# Designing a minibinder against a SnoaL-like polyketide cyclase

The target is a bacterial SnoaL-like polyketide cyclase.

Target sequence: MATTAALDVLRRMFDEGFATGNDAIVDELCSPDLVEHQFGLTGSGPAALASVKAAIRDVHRAMPGLRFDIEDSAESGDRVWVRVHGRGRATGPFFGPPSGRPVDFTVFDLARVVDGRIVEHWGVPDRLAILAQTGVLDRLAAPPLAGP

Starting binder: NKELFMDILEYIEYLLEDLAEDDPEAAEKLEKEKEKKKEEIKSKEEPTKKDLRELKDLAVEVSKKNGGNVFNVYIYIDLVEQVV

All structures here are computed, and every gain, loss or neutral effect is an estimate, not a measurement.

## Helix 1 and the loop before helix 4

Q: What does glycine in place of the binder's Tyr14, in helix 1, do?

A: Predicted binding is improved, and this becomes the best design so far. Tyrosine lies against target Pro93 and Pro98, which glycine only grazes. Losing bulk may let the binder settle differently: its Asn69 gains a hydrogen bond to the target's Gly40 backbone, though it leaves target Ala54.

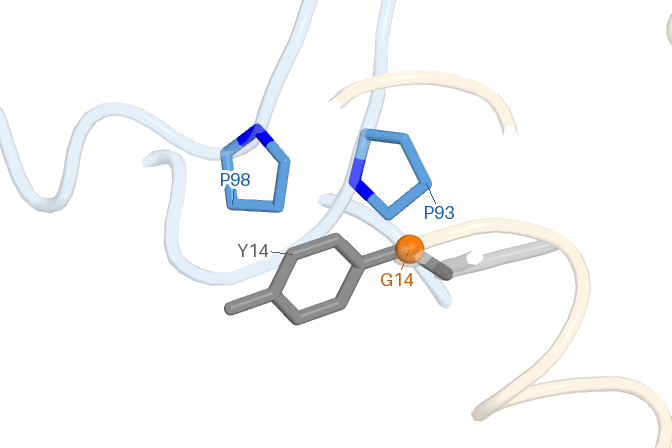
Glycine in place of binder Tyr14 near Pro93 and Pro98, with the old side chain gray, the new residue orange and target residues blue. Each close-up shows one of several predicted models, with close polar atoms joined by dashes; the text goes by what most predictions agree on, which may be fewer bonds.

Q: How about methionine in place of Gly14, with arginine in place of the loop residue Asn69?

A: The mutant underperforms in silico, so Gly14 and Asn69 stay. Methionine restores packing against both target prolines, while arginine brings its positive charge close to target Arg127. Renewed bulk or repulsion could be responsible.

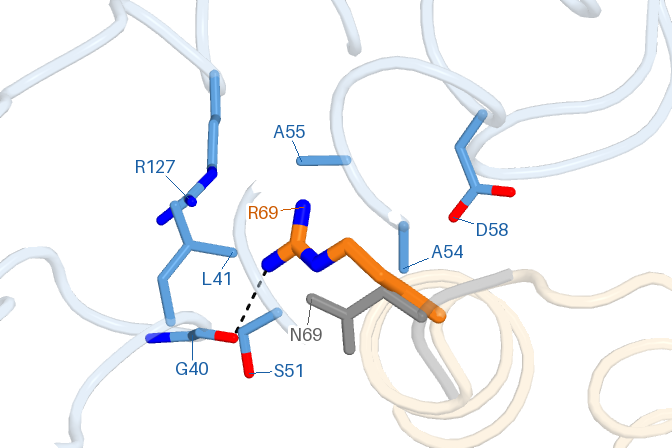
Arginine in place of binder Asn69, with target Gly40, Asp58 and Arg127.

Q: What follows from tyrosine in place of Glu3 and lysine in place of Leu4?

A: Predicted binding is sharply reduced, and no reliable pose emerges. Glu3 normally forms a salt bridge with target Arg139, while Leu4 rests against target Arg139 and Leu140. Removing an acid and adding a base probably suits this arginine poorly.

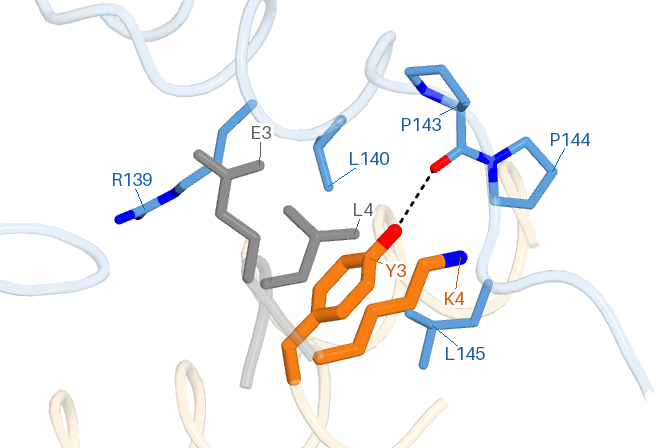
Tyrosine and lysine in place of binder Glu3 and Leu4, with target Arg139 and Leu140.

Q: What is the effect of glutamine in place of Tyr11?

A: It is predicted to be strongly deleterious, leaving the binder's position uncertain. The tyrosine ring covers target Pro93, Gly96 and Pro97. Aromatic rings stack well on prolines, which a flexible amide probably cannot match.

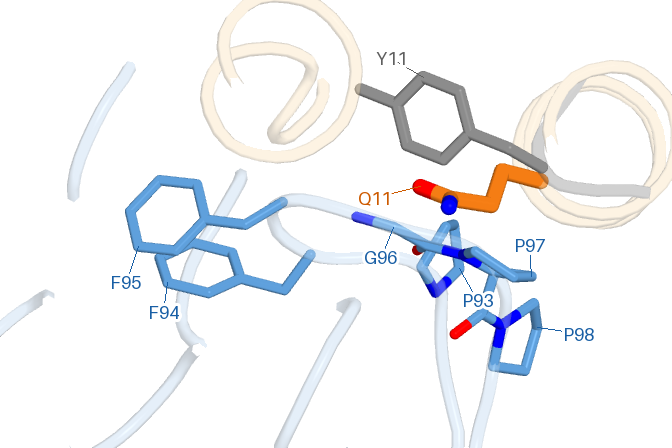
Glutamine in place of binder Tyr11, overlaid on the earlier pose beside target Pro93 to Pro98.

Q: And alanine in place of Asp18?

A: Predicted binding is essentially unchanged, and Asp18 stays. Aspartate leans on target Arg61, which alanine hardly reaches. The binder's Asp22 forms a salt bridge with that arginine and may compensate.

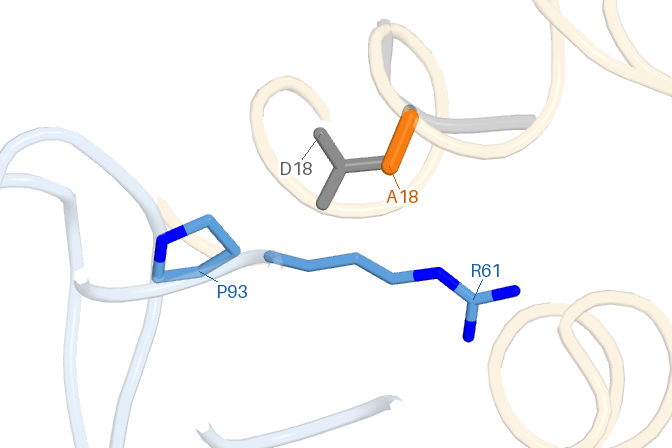
Alanine in place of binder Asp18, with target Arg61 and Pro93.

Q: What about serine in place of Asp18, with valine in place of the loop residue Gly67?

A: This mutant underperforms badly in silico. Serine still meets target Arg61, but the backbone hydrogen bonds from binder position 67 to target Arg57 and from binder Asn66 to Arg61 disappear. Since position 18 tolerates alanine, valine is the likelier cause, perhaps distorting a turn that needs glycine's flexibility.

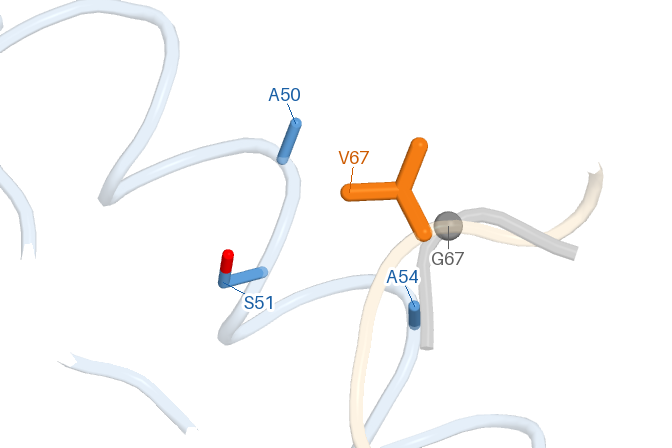
Valine in place of binder Gly67 near target Ser51 and Ala54, with the old binder overlaid on the new pose.

Q: How does glutamine in place of Asn1, at the binder's tip, fare?

A: It is predicted to be neutral and is not kept. Neither residue makes lasting contact with the target.

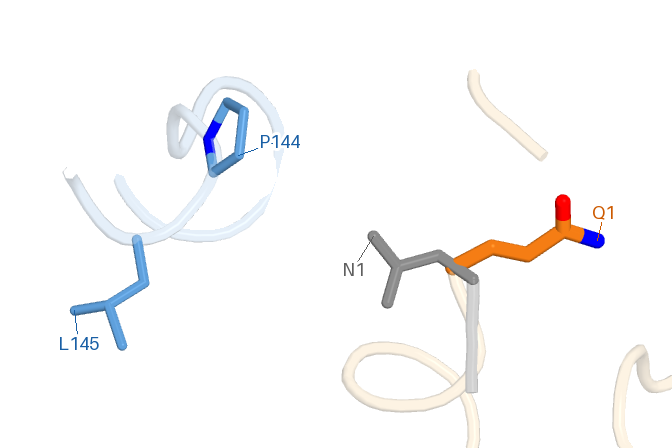
Glutamine in place of binder Asn1, with target Pro144 and Leu145.

## Helices 3 and 4

Q: In helix 4, what comes of arginine in place of Phe71 and phenylalanine in place of Ile75?

A: The pair is predicted to be beneficial, giving a new best design so far. Phe71 sits against target Phe39 and Gly40; arginine keeps Gly40 and adds hydrogen bonds to target Thr42. Ile75 reaches only target Phe95, whereas phenylalanine also meets Phe39, Arg127 and Leu131. The larger ring plausibly fills this mostly hydrophobic patch better, but either substitution could supply the gain.

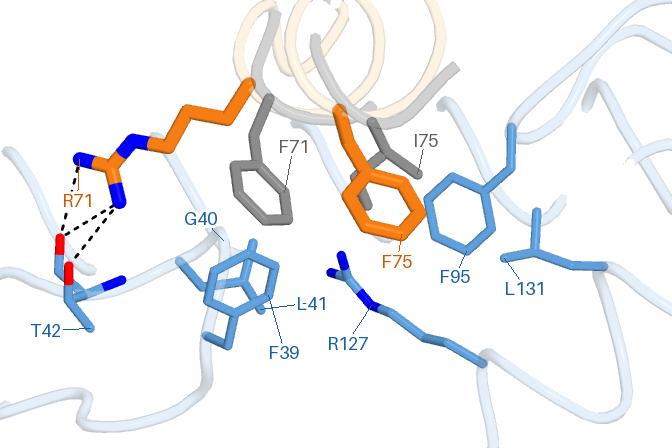
Arginine and phenylalanine in place of binder Phe71 and Ile75, with target Phe39, Thr42, Phe95, Arg127 and Leu131.

Q: What happens with glutamine in place of Ser63, in helix 3, and asparagine in place of Arg71?

A: Predicted binding holds steady, and neither is adopted. Glutamine hydrogen-bonds to target Asp58, where serine has no stable contact. Asparagine gives up the bonds to target Thr42 for one to the Gly40 backbone, so the Thr42 bonds appear replaceable.

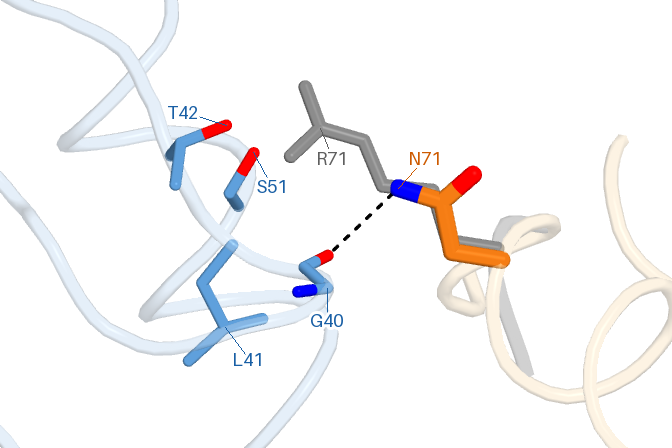
Asparagine in place of binder Arg71, with target Gly40 and Thr42.

Q: What does alanine in place of Asn66, in helix 3, do?

A: The predicted effect is neutral, so Asn66 remains. Packing against target Arg61 is lost, but the backbone hydrogen bond to it survives, suggesting that the side chain matters little.

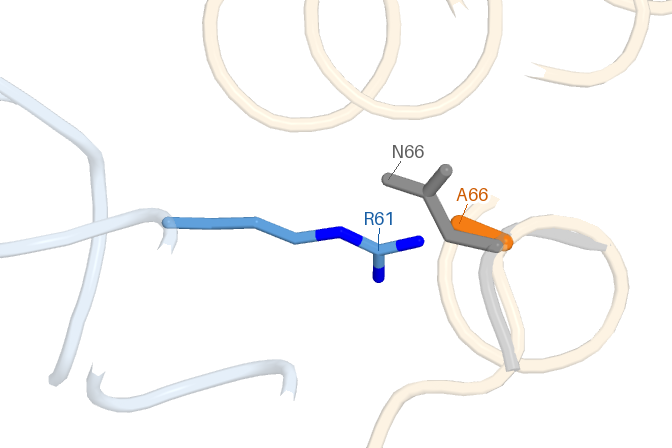
Alanine in place of binder Asn66, with target Arg61.

Q: And glutamine in place of Ser63 on its own?

A: It performs on a par with the best design so far in silico and is set aside. The bond to target Asp58 returns, while binder Asn69 loses touch with target Ala54. An extra hydrogen bond need not bring a net gain.

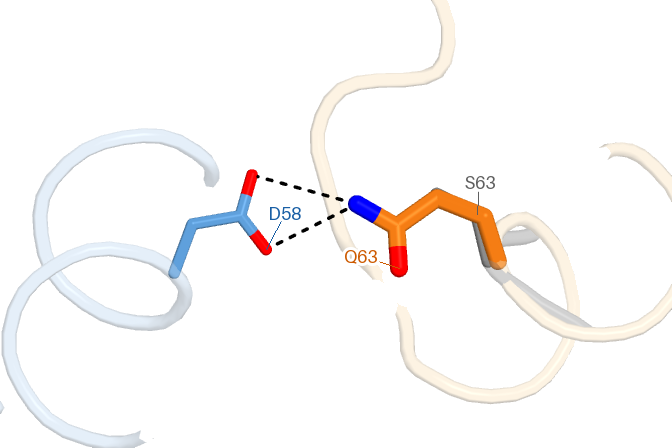
Glutamine in place of binder Ser63, with target Asp58.

## Helix 1 and the surrounding interface

Q: What results from alanine in place of Asp7?

A: Predicted binding is greatly reduced, with no dependable pose. Aspartate forms a salt bridge with target Arg139 that alanine cannot make, so this charge pair probably anchors helix 1.

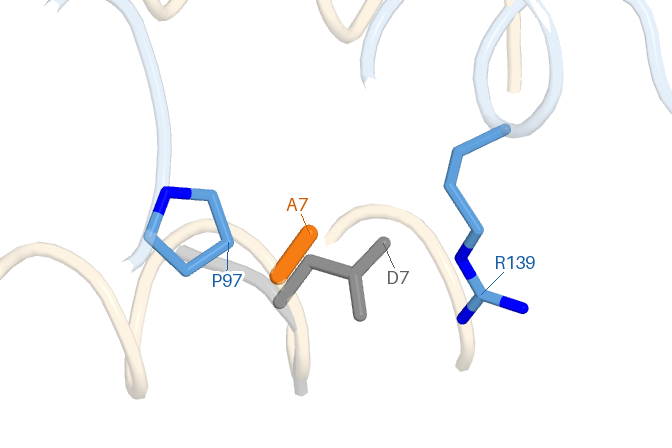
Alanine in place of binder Asp7, overlaid on the earlier pose with target Pro97 and Arg139.

Q: How about glutamine in place of Glu10?

A: Predicted binding is about the same, and Glu10 stays. Both residues merely brush target Pro97 and Pro98, so this charge seems unimportant.

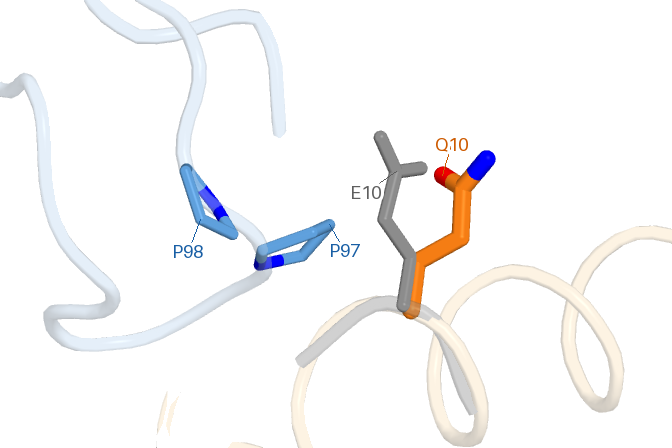
Glutamine in place of binder Glu10, with target Pro97 and Pro98.

Q: What do asparagine in place of Tyr11 and aspartate in place of Gly67 do together?

A: They are predicted to be severely deleterious, and the complex cannot be modelled with confidence. The ring covering the target's prolines is gone, as is the glycine whose backbone bonds to target Arg57. Given the result with glutamine at position 11, losing the ring might suffice.

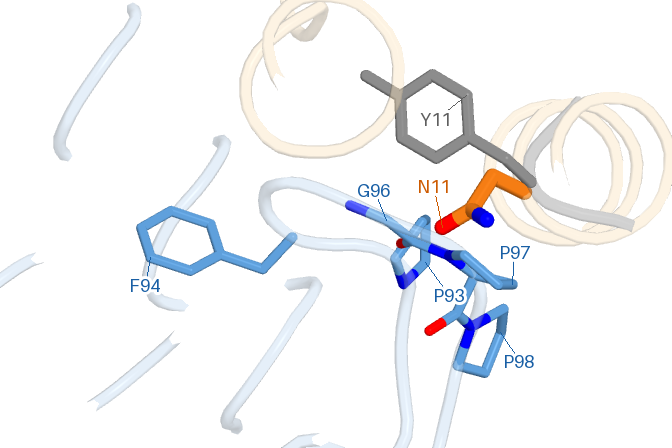
Asparagine in place of binder Tyr11, overlaid on the earlier pose with target Pro93, Gly96 and Pro97.

Q: What about leucine in place of Glu10, with lysine in place of Leu79 in helix 4?

A: The mutant underperforms in silico. Leucine settles against target Pro97, while binder Tyr11 loses that contact. Lysine still meets target Leu140 but puts a charge beside a hydrophobic side chain. Either change could be costly.

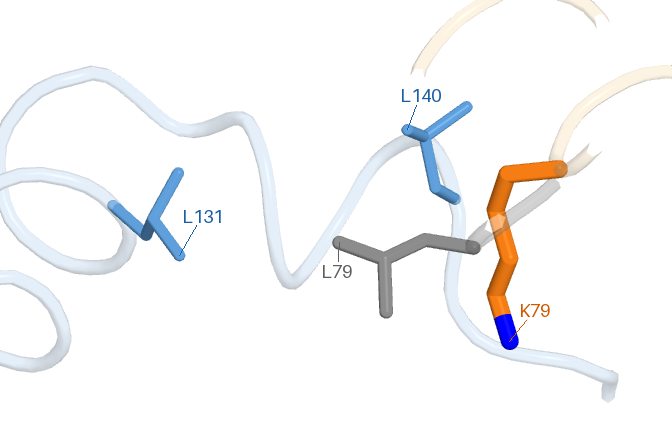
Lysine in place of binder Leu79, with target Leu131 and Leu140.

Q: How do asparagine in place of Asp7 and glutamate in place of Asp18 fare?

A: Predicted binding falls steeply. Asparagine touches target Arg139 without a salt bridge, while glutamate gains one with target Arg61. Binder Asn72 also loses its hydrogen bond to target Asp58. Together with the alanine mutant at position 7, this suggests that Asp7's charge is needed.

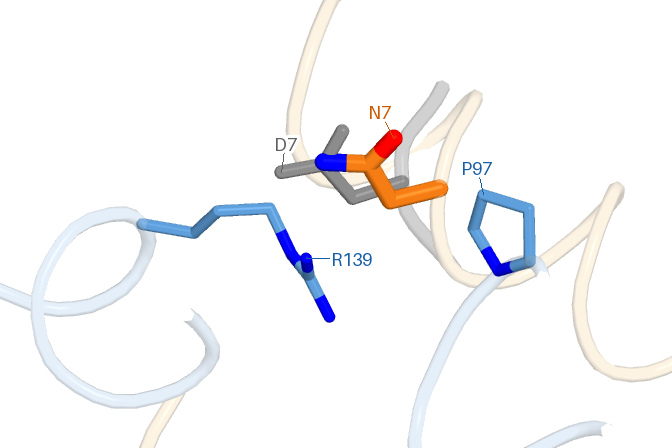
Asparagine in place of binder Asp7, with target Pro97 and Arg139.

Q: What is the effect of phenylalanine in place of Tyr11?

A: It is predicted to be neutral, and tyrosine is retained. Phenylalanine covers the same target residues, Pro93, Gly96 and Pro97, implying that the ring counts and the hydroxyl is dispensable.

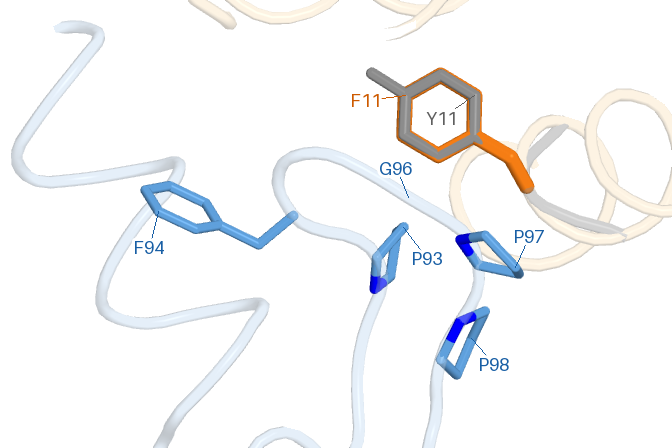
Phenylalanine in place of binder Tyr11, with target Pro93, Gly96 and Pro97.

Q: What follows from alanine in place of Leu4 and isoleucine in place of Val80 in helix 4?

A: In silico, the mutant underperforms by a wide margin. Alanine loses leucine's contact with target Arg139, and isoleucine scarcely reaches target Leu140, against which valine packs. Looser packing may explain the drop, though the substitutions cannot be separated.

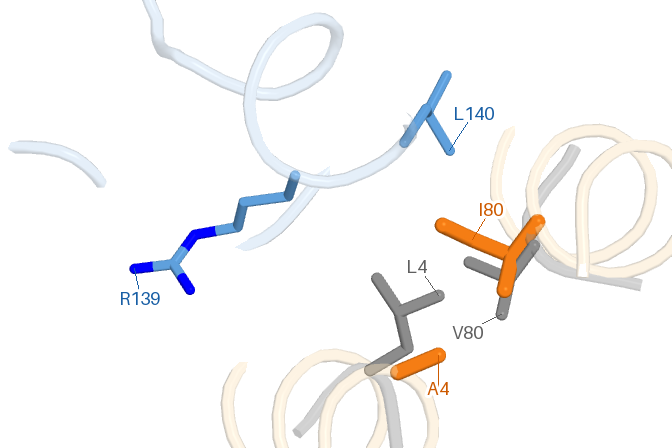
Alanine and isoleucine in place of binder Leu4 and Val80, with target Arg139 and Leu140.

Q: And phenylalanine in place of Tyr11 with arginine in place of Leu15?

A: Predicted binding is much reduced. Phenylalanine alone is neutral, which points to arginine. It keeps leucine's contact with target Pro93 and adds a salt bridge to target Asp58, but binder Asn72 loses its bond to that aspartate. Arginine may displace a more useful partner.

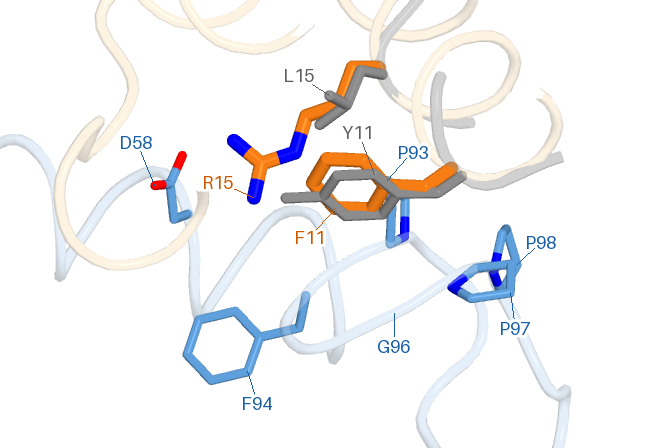
Phenylalanine and arginine in place of binder Tyr11 and Leu15, with target Asp58, Pro93 and Pro97.

## What the target asks of a binder

The best design overall carries Gly14, Arg71 and Phe75. It outperforms the starting binder in silico and has a confidently modelled interface.

Final binder: NKELFMDILEYIEGLLEDLAEDDPEAAEKLEKEKEKKKEEIKSKEEPTKKDLRELKDLAVEVSKKNGGNVRNVYFYIDLVEQVV

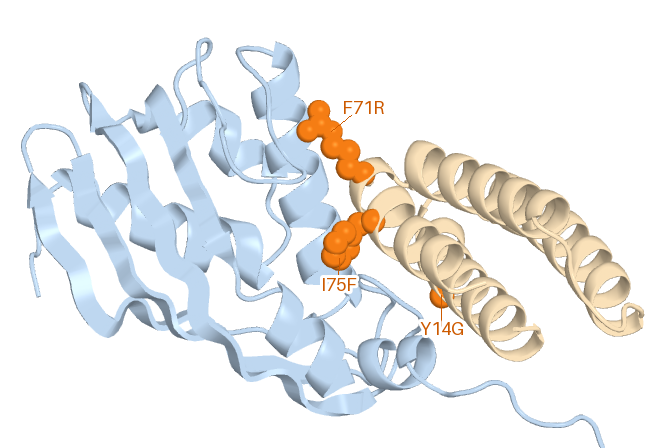
The final complex, with the target pale blue, the binder pale orange and the substituted side chains as orange spheres.

In helix 1, the predictions favor aspartate at position 7 for target Arg139, apparently supported by Glu3 and Leu4. Along the target's proline-rich loop, they favor an aromatic ring at 11, glycine at 14 and leucine at 15.

In the binder's loop and helix 4, they favor keeping Gly67, Asn69 and Asn72, which hydrogen-bond to target Arg57 or Asp58. Phe75, Tyr76, Leu79 and Val80 cover the hydrophobic surface around target Phe95 and Leu140, while arginine or asparagine at 71 bonds to the target's Gly40 to Thr42 stretch. Support here comes from paired substitutions or contacts alone. Binder positions 1, 10, 18, 63 and 66 each tolerate at least one substitution.

The predictions argue against neutralizing Asp7, removing the ring at 11 or putting arginine at 15. More tentatively, they disfavor replacing Gly67, shrinking Leu4 and placing positive charges at binder positions 4, 69 or 79.